# Reading a nanobody's grip on a strand-rich target, one swap at a time

The target is a GXT repeat-containing collagen-like protein from *Candidatus Nanohalobium constans*, possibly one domain of it. The binder is a nanobody. Nothing here has been tested at the bench: the structures and the effects on binding are all computed.

Target sequence: MKRAGNTKLVKKTSDESLSSQTILQDDNELKLSIGSEELWNFEIRVFVDCPSDGYVKNSFSGPSGSTINWAREGNKWNADSSSTRNVGQGPVGFVLKGRIKNGNSSGTLNYQWSQSTSRNDTFTVKKGSLLIAWKSG

Starting nanobody: EVQLVESGGGLVQAGGSLRLSCVASGINVGDDVLAWYRQPPGNERDWVATIYLRFTFYADSVKGRFTVSRDNAKNTLYLQMNSLEPEDTATYYCWDWDNKIWGQGTLVTVSS

Predicted complex (target, then binder):
Amino acid sequence: MKRAGNTKLVKKTSDESLSSQTILQDDNELKLSIGSEELWNFEIRVFVDCPSDGYVKNSFSGPSGSTINWAREGNKWNADSSSTRNVGQGPVGFVLKGRIKNGNSSGTLNYQWSQSTSRNDTFTVKKGSLLIAWKSG
Amino acid sequence: EVQLVESGGGLVQAGGSLRLSCVASGINVGDDVLAWYRQPPGNERDWVATIYLRFTFYADSVKGRFTVSRDNAKNTLYLQMNSLEPEDTATYYCWDWDNKIWGQGTLVTVSS
């Protein structure tokens, strides 16, 4: 039996911005391939630039038949995948942690984001943001 | 010439500690995503730990026992290994995700 060993990651190479948008959309780069019947732990470090009173809505999507559980670092692990907020200031950003259990179809684990409340200010998920996963099963 | 060079491996009794170093030359690792991997005898290379900026990520099997760190002034990646177990026996490699470079490895043997 192999030890938990495979890891993969993507480091965002370009800023991605939106405004006046509350519908979650896949991030252009923060996505990883997931094979059929695989089990991955994952973490994402999101650097975001937005107004200090701005909040980012976050989610994850996966292949058909997958189950994803995630939470912001420091929160209890639960099934609530509703929006996560960010302070929106400085270089700190936020960390989300999760686990995906895939079904029969290979596909993609996608980080998704939008504004929590519609604003004409620009929100930017910055280059240097990192999604990392490691396979446990 | 660009190289990653690991050192600090050796023979240690179970319960002991070792500190591995990975020194980069010919490149500046800066804010690269850096990792430790290990290859147990007769097995595939397994992920151990990753560090990016101040963020660290660990395989479940080493969490709480191993600590990855870096010193950018010395262009060096470290792995502090505590509470070593015989199953930690492996050749340990450093990896730079940004430059796609492996080190040559350093052997760690943990005796019971």
């Amino acid at each position: 039996m192999k030890r938990a060993g495979n890891t993969k990651l993507v480091k965002k190479t370009s800023d991605e911005s939106l405004s006046s948008q509350t519908i979650l959309q896949d991030d252009n780069e923060l996505k990883l391939s997931i094979g059929s019947e695989e089990l991955w732990n994952f973490e994402i470090r999101v650097f975001v630039d937005c107004p200090s009173d701005g909040y980012v809505k976050n989610s994850f999507s996966g292949p058909s038949g997958s189950t994803i559980n995630w939470a912001r670092e420091g929160n209890k692990w639960n099934a609530d995948s509703s929006s996560t907020r960010n302070v929106g200031q400085g270089p700190v950003g936020f960390v989300l942690k999760g686990r995906i259990k895939n079904g029969n179809s290979s596909g993609t684990l996608n980080y998704q984001w939008s504004q929590s409340t519609s604003r004409n200010d620009t929100f930017t998920v910055k280059k240097g943001s990192l999604l990392i996963a490691w396979k446990s099963g | 010439e660009v190289q990653l060079v690991e050192s600090g491996g050796g023979l240690v009794q179970a319960g002991g500690s070792l500190r591995l170093s990975c020194v980069a030359s010919g490149i500046n690792v800066g804010d690269d995503v850096l990792a430790w991997y290990r290859q147990p005898p007769g097995n595939e290379r397994d992920w151990v730990a990753t560090i990016y900026l101040r963020f660290t990520f660990y395989a479940d099997s080493v969490k709480g026992r191993f600590t990855v760190s870096r010193d950018n002034a010395k262009n060096t990646l470290y792995l502090q290994m505590n509470s070593l177990e015989p199953e930690d026996t492996a050749t340990y490699y450093c990896w730079d995700w940004d430059n796609k470079i492996w080190g040559q490895g350093t052997l760690v043997t943990v005796s019971s």

Numbering runs straight along each chain, not by an antibody scheme.

In the starting design, the second binding loop (CDR2) lies across the target's strands. Binder Phe57 packs on target Glu43, Leu130 and Ile132, Phe55 on Arg45, Leu53 on Phe47, and Thr50 on Ile132. Tyr52 packs on Lys11, Gly128 and Leu130, and its side chain hydrogen-bonds to the backbone of Gly128. In the third loop (CDR3), Trp97 packs on Leu9 and Asp98 forms a salt bridge with Lys11. Framework residues Tyr37 and Trp47 reach Thr7, and Trp47 also meets Trp134.

This design is the first incumbent. Each new design changes the incumbent of the moment, and replaces it only if it is predicted to do better.

## 1. T50K + F57M

What happens when two CDR2 residues change together? Thr50 packs on the target's Ile132, and Phe57 spans Glu43, Leu130 and Ile132. The pair swaps a small polar residue for a charged one and an aromatic ring for a flexible chain.

The design is predicted to impair binding severely, so the incumbent stays. The model offers no reliable placement for either new residue. Lysine's charge may sit poorly beside Ile132, but the two swaps can't be separated.

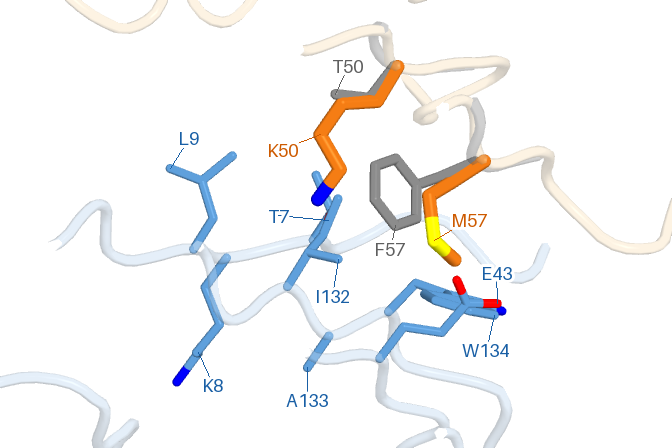
T50K and F57M (new side chains orange, old ones gray) laid onto the earlier design's pose, near the target's Glu43, Ile132 and Trp134 (blue). In every panel, a dashed line is a polar contact in that particular model; the discussion ignores those that don't recur across predictions.

## 2. F57L

Can leucine alone stand in for Phe57? It is still greasy, but it has no ring to lay against the target's Glu43, Leu130 and Ile132.

This design is expected to be a much weaker binder, and the incumbent holds. Leu57 has no trustworthy modelled position, so there are no new contacts to compare. The likely reason is the loss of the broad aromatic face, since greasiness by itself is kept.

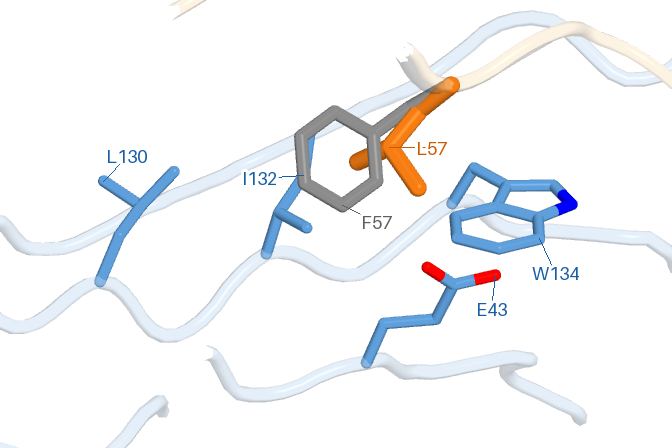
F57L laid onto the earlier design's pose, with the target's Glu43, Leu130, Ile132 and Trp134.

## 3. D98G

How much rests on one charge in CDR3? Asp98 forms a salt bridge with the target's Lys11, and glycine has no side chain to replace it.

Binding is predicted to diminish greatly, and the incumbent is unchanged. The model does not settle on a dependable pose around Gly98. Losing the negative charge opposite Lys11 is the probable cause.

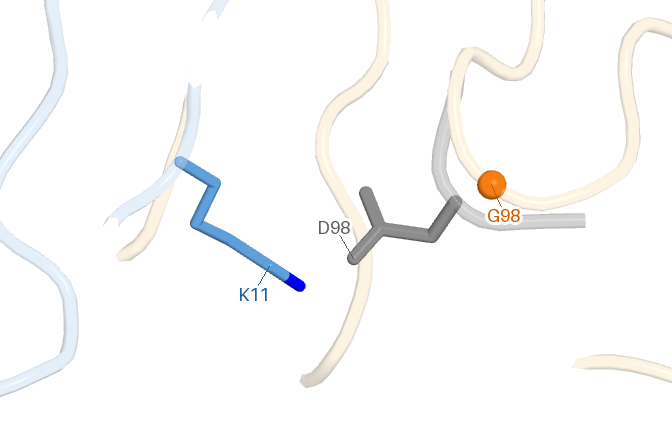
D98G beside the target's Lys11.

## 4. D31E + L53V

What if one swap lengthens an acid and the other trims a greasy side chain? Asp31, in the first loop (CDR1), only grazes the target's Lys11, while Leu53 in CDR2 packs on Phe47.

The design is predicted to impair binding, by a clear margin but not a drastic one, so it is not carried forward. Glu31 gains a hydrogen bond from its own backbone to Lys11, and binder Phe57 now packs on Arg45. Val53, however, has no lasting contact with the target. Its shorter side chain may give up the Phe47 packing, though the pair leaves the blame shared.

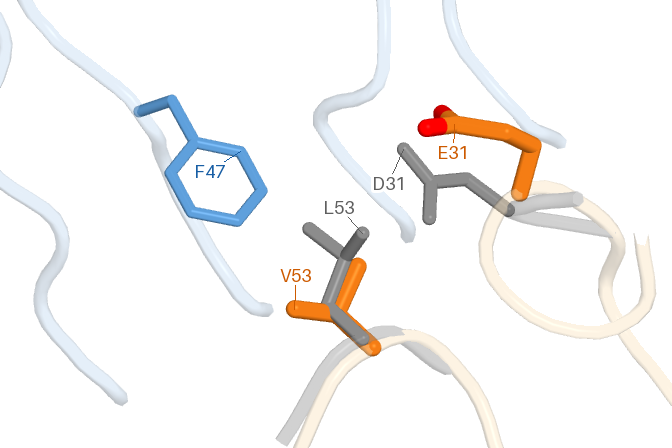
D31E and L53V, with the target's Phe47.

## 5. D31L + D32N

Do the two CDR1 acids matter if they hardly touch anything? Asp31 and Asp32 each make only slight contact with the target's Lys11. These swaps remove both negative charges.

The result is expected to be a far weaker binder, and the incumbent remains. Neither new residue is placed with confidence. Less negative charge near Lys11 is a plausible reason, but which swap does the harm is unknown.

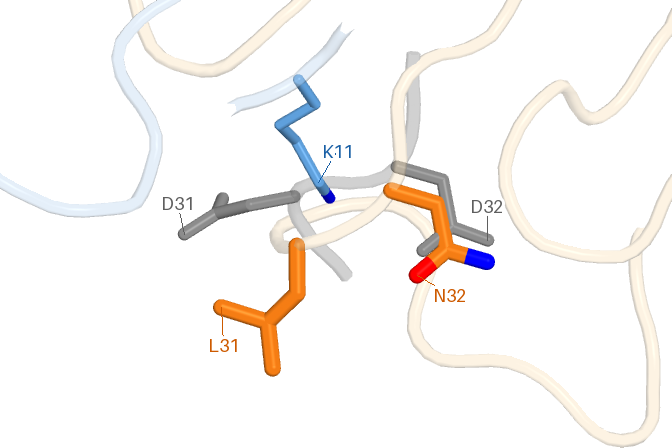
D31L and D32N near the target's Lys11.

## 6. V29L + W97Y

Could a smaller, more polar ring serve CDR3? Trp97 packs on the target's Leu9. The companion swap is in CDR1, where Val29 has no steady contact with the target.

Together the swaps are predicted to improve binding, and this design becomes the incumbent. Leu29 still makes no steady contact, and Tyr97 still packs on Leu9. The listed contacts therefore do not explain the gain, nor say which swap earns it.

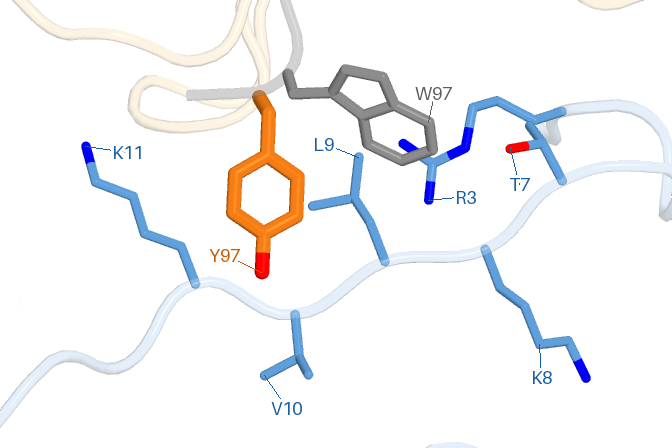
W97Y with the target's Arg3, Thr7, Lys8, Leu9, Val10 and Lys11.

## 7. F57Y

What does a hydroxyl add to Phe57? The ring already packs on the target's Glu43, Leu130 and Ile132, and tyrosine keeps the ring while adding a polar tip.

This swap is predicted to boost binding, so Tyr57 is carried forward. It keeps its packing on Glu43 and Ile132 and adds a hydrogen bond to Glu43, although the Leu130 contact is no longer listed. An aromatic ring that can also hydrogen-bond seems to suit this mixed patch.

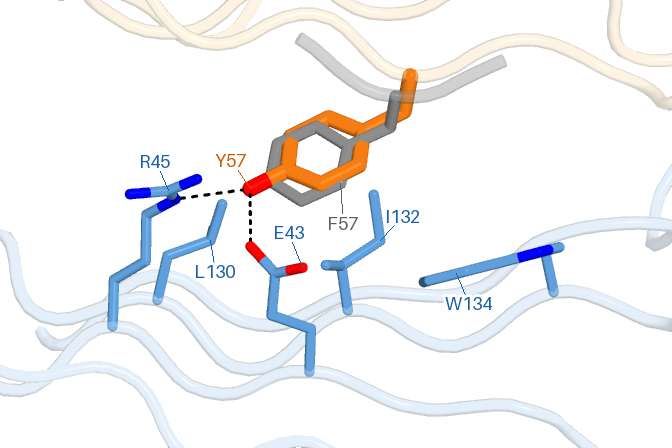
F57Y with the target's Glu43, Arg45, Leu130, Ile132 and Trp134.

## 8. Y52E + F55Q

Can two CDR2 rings give way to polar chains? Tyr52 packs on the target's Lys11, Gly128 and Leu130, and its side chain hydrogen-bonds to Gly128's backbone. Phe55 packs on Arg45.

Binding is predicted to fall sharply, and the incumbent stands. The model gives no firm position to Glu52 or Gln55. Both rings disappear at once, so lost aromatic packing is a fair inference, but it can't be pinned on one position.

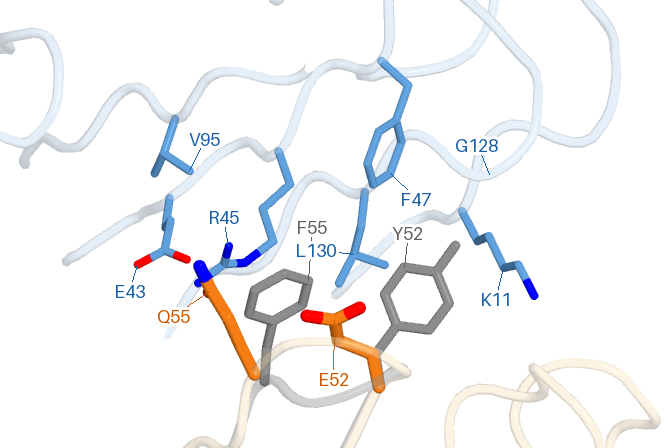
Y52E and F55Q laid onto the earlier design's pose, among the target's Lys11, Glu43, Arg45, Phe47, Val95, Gly128 and Leu130.

## 9. Y57T

If the hydroxyl at position 57 is useful, is it enough without the ring? Tyr57 hydrogen-bonds to the target's Glu43 and packs on Glu43 and Ile132. Threonine keeps a hydroxyl on a much smaller side chain.

The design is expected to be a weaker binder, plainly so, and Tyr57 stays. Thr57 hydrogen-bonds to both Glu43 and Arg45 and packs on Trp134, but its packing on Ile132 is gone. Elsewhere, binder Val33 gains Leu130 and Phe55 gains Val95, while Asp31's backbone loses its hydrogen bond to Lys11. The missing ring is the likeliest cost, as hydrogen bonding survives.

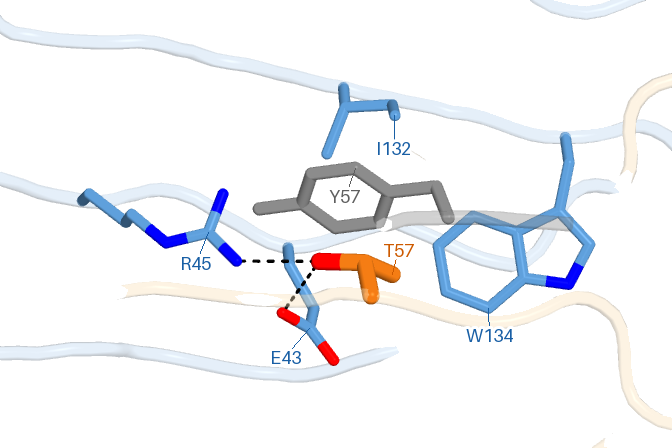
Y57T with the target's Glu43, Arg45, Ile132 and Trp134.

## 10. Y97N

Would a small polar side chain work in CDR3? Tyr97 packs on the target's Leu9 and Lys11, and its side chain hydrogen-bonds to the backbone of Lys11.

The swap is predicted to impair binding badly, leaving the incumbent in place. Asn97 still packs on Leu9 and finds a hydrogen bond to Arg3, but it loses its contacts with Lys11, which binder Val33 now packs on. Asparagine probably offers too little surface to replace the ring.

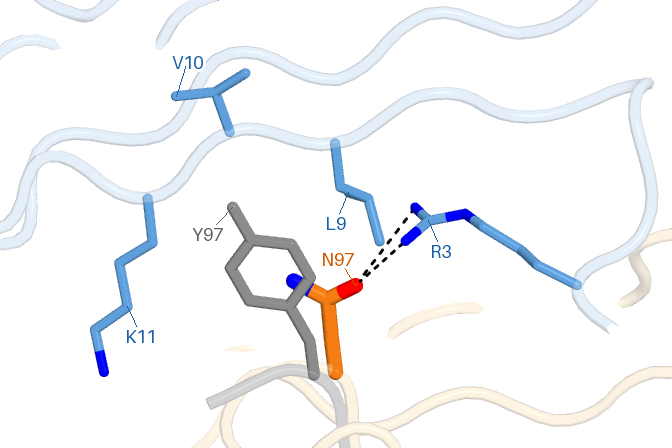
Y97N with the target's Arg3, Leu9, Val10 and Lys11.

## 11. D32E + Y52H

Is another ring good enough at position 52? Tyr52 packs on the target's Lys11, Gly128 and Leu130 and hydrogen-bonds through its side chain to Gly128's backbone. In CDR1, Asp32 only brushes Lys11, and glutamate keeps its charge.

Binding is predicted to diminish greatly, and neither swap is kept. Glu32 still only brushes Lys11. His52 packs on Leu130 alone, without the hydrogen bond to Gly128. The smaller, more polar histidine ring probably covers less of the target, though D32E may contribute.

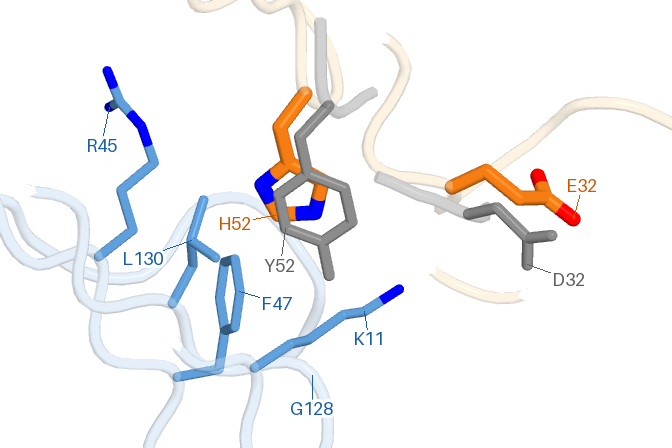
Y52H and D32E with the target's Lys11, Arg45, Phe47, Gly128 and Leu130.

## 12. L53I + F55W

What if CDR2 carries a larger ring at position 55 while position 53 only changes shape? Phe55 packs on the target's Arg45, and Leu53 on Phe47.

The pair is predicted to improve binding, and it becomes the incumbent. Trp55 packs on both Arg45 and Phe47, while Ile53 keeps only a faint touch on Phe47. Tryptophan's wider aromatic surface may account for the gain, but the swaps were not separated.

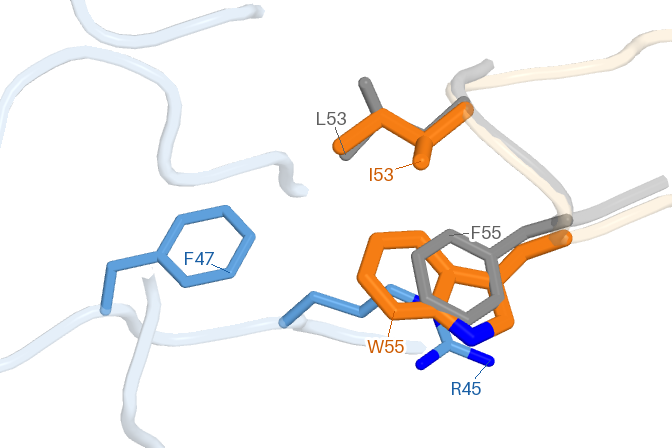
F55W and L53I with the target's Arg45 and Phe47.

## 13. Y97R

Can a long, charged chain do Tyr97's work? Tyr97 packs on the target's Leu9 and Lys11.

The design is expected to be a much weaker binder, and the incumbent keeps its tyrosine. Arg97 still packs on Leu9 but no longer on Lys11, and the backbone hydrogen bond from binder Trp47 to Asn6 is lost. A positive charge near the positive Lys11 is a likely handicap.

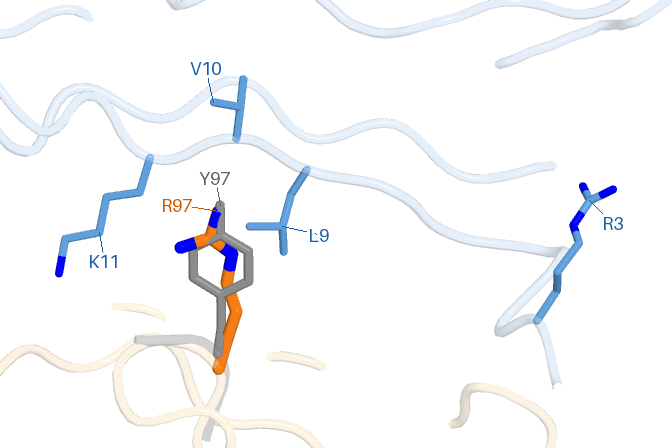
Y97R with the target's Arg3, Leu9, Val10 and Lys11.

## 14. D31Y + Y97M

Is a flexible greasy chain any better at position 97, with a ring placed in CDR1? Tyr97 packs on the target's Leu9 and Lys11, and Asp31's backbone hydrogen-bonds to Lys11.

Binding is predicted to suffer heavily, so the incumbent stays. Met97 packs on the same two residues, but Tyr31 has no steady contact and binder Asp98 stops packing on Lys11. Losing Asp31's negative charge near Lys11 may hurt, though Y97M could share the blame.

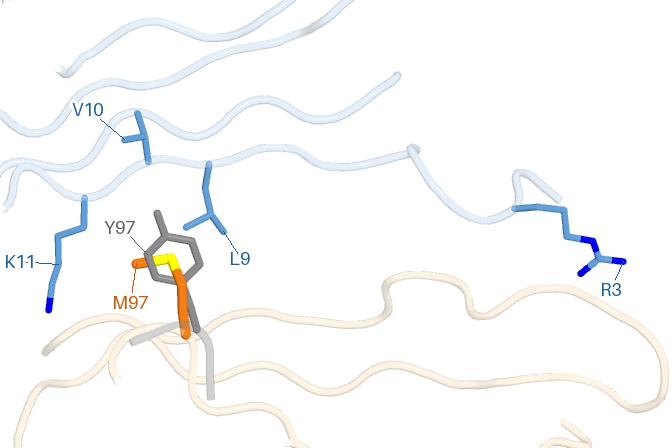
Y97M with the target's Arg3, Leu9, Val10 and Lys11.

## 15. V33M + Y97W

Does tryptophan suit position 97 now that its surroundings have changed? Tyr97 packs on the target's Leu9 and Lys11. Nearby in CDR1, Val33 packs on Leu9, and methionine makes it longer.

The pair is predicted to impair binding by a large margin, and the incumbent is retained. Neither new side chain has a pose worth trusting. Extra bulk around Leu9 may be hard to fit, but the contacts can't show this or separate the swaps.

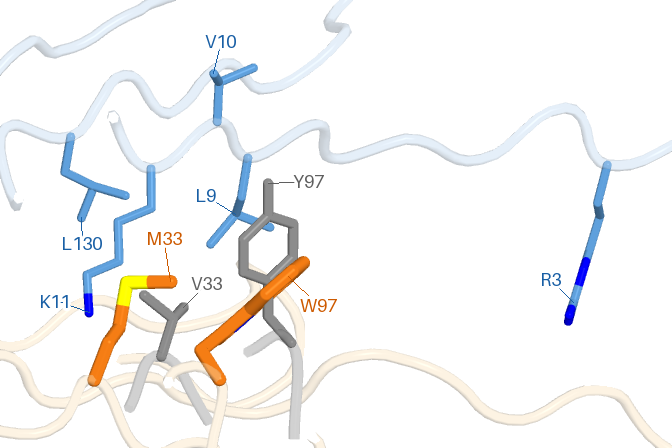
Y97W and V33M with the target's Arg3, Leu9, Val10, Lys11 and Leu130.

## The final design

The overall best is the design that adds L53I + F55W to F57Y and V29L + W97Y. It is predicted to bind far better than the starting design, with a confidently modelled interface.

Final nanobody: EVQLVESGGGLVQAGGSLRLSCVASGINLGDDVLAWYRQPPGNERDWVATIYIRWTYYADSVKGRFTVSRDNAKNTLYLQMNSLEPEDTATYYCWDYDNKIWGQGTLVTVSS

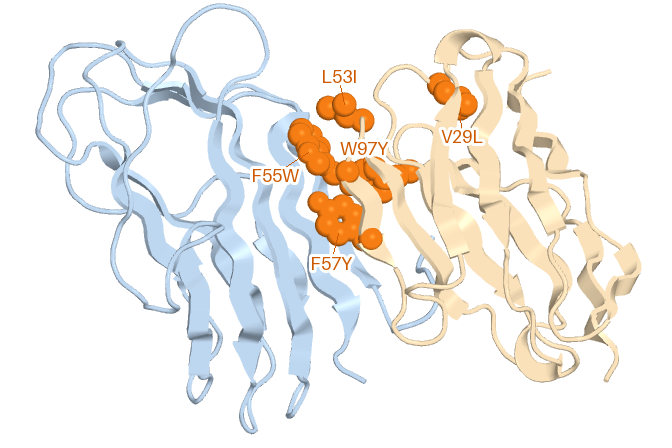
The whole final complex, with the target pale blue, the nanobody pale orange, and the side chains that differ from the start shown as orange spheres.

## What this target wants from a binder

The predictions favor aromatic side chains across CDR2. Position 57 gives the clearest lesson: tyrosine beats phenylalanine, while leucine and threonine each fall short alone. It wants a ring with a polar tip, meeting Glu43, Arg45, Ile132 and Trp134 on the target.

At position 52, tyrosine packs on Lys11, Phe47 and Leu130 and hydrogen-bonds to Gly128's backbone. Glutamate and histidine both accompany large predicted losses, but always with another swap. At position 55, a broad ring over Arg45 and Phe47 looks favorable, again judged only from paired swaps.

Around Lys11, keep negative charge. Asp98 is the firmest case, since removing it alone is costly. Asp31 and Asp32 also look worth keeping, though every test there was paired.

At position 97, keep tyrosine against Leu9 and Lys11. Asparagine and arginine each fail alone in the predictions; methionine and tryptophan do poorly only in pairs. Avoid adding positive charge here, and avoid trading CDR2's rings for small or flexible side chains.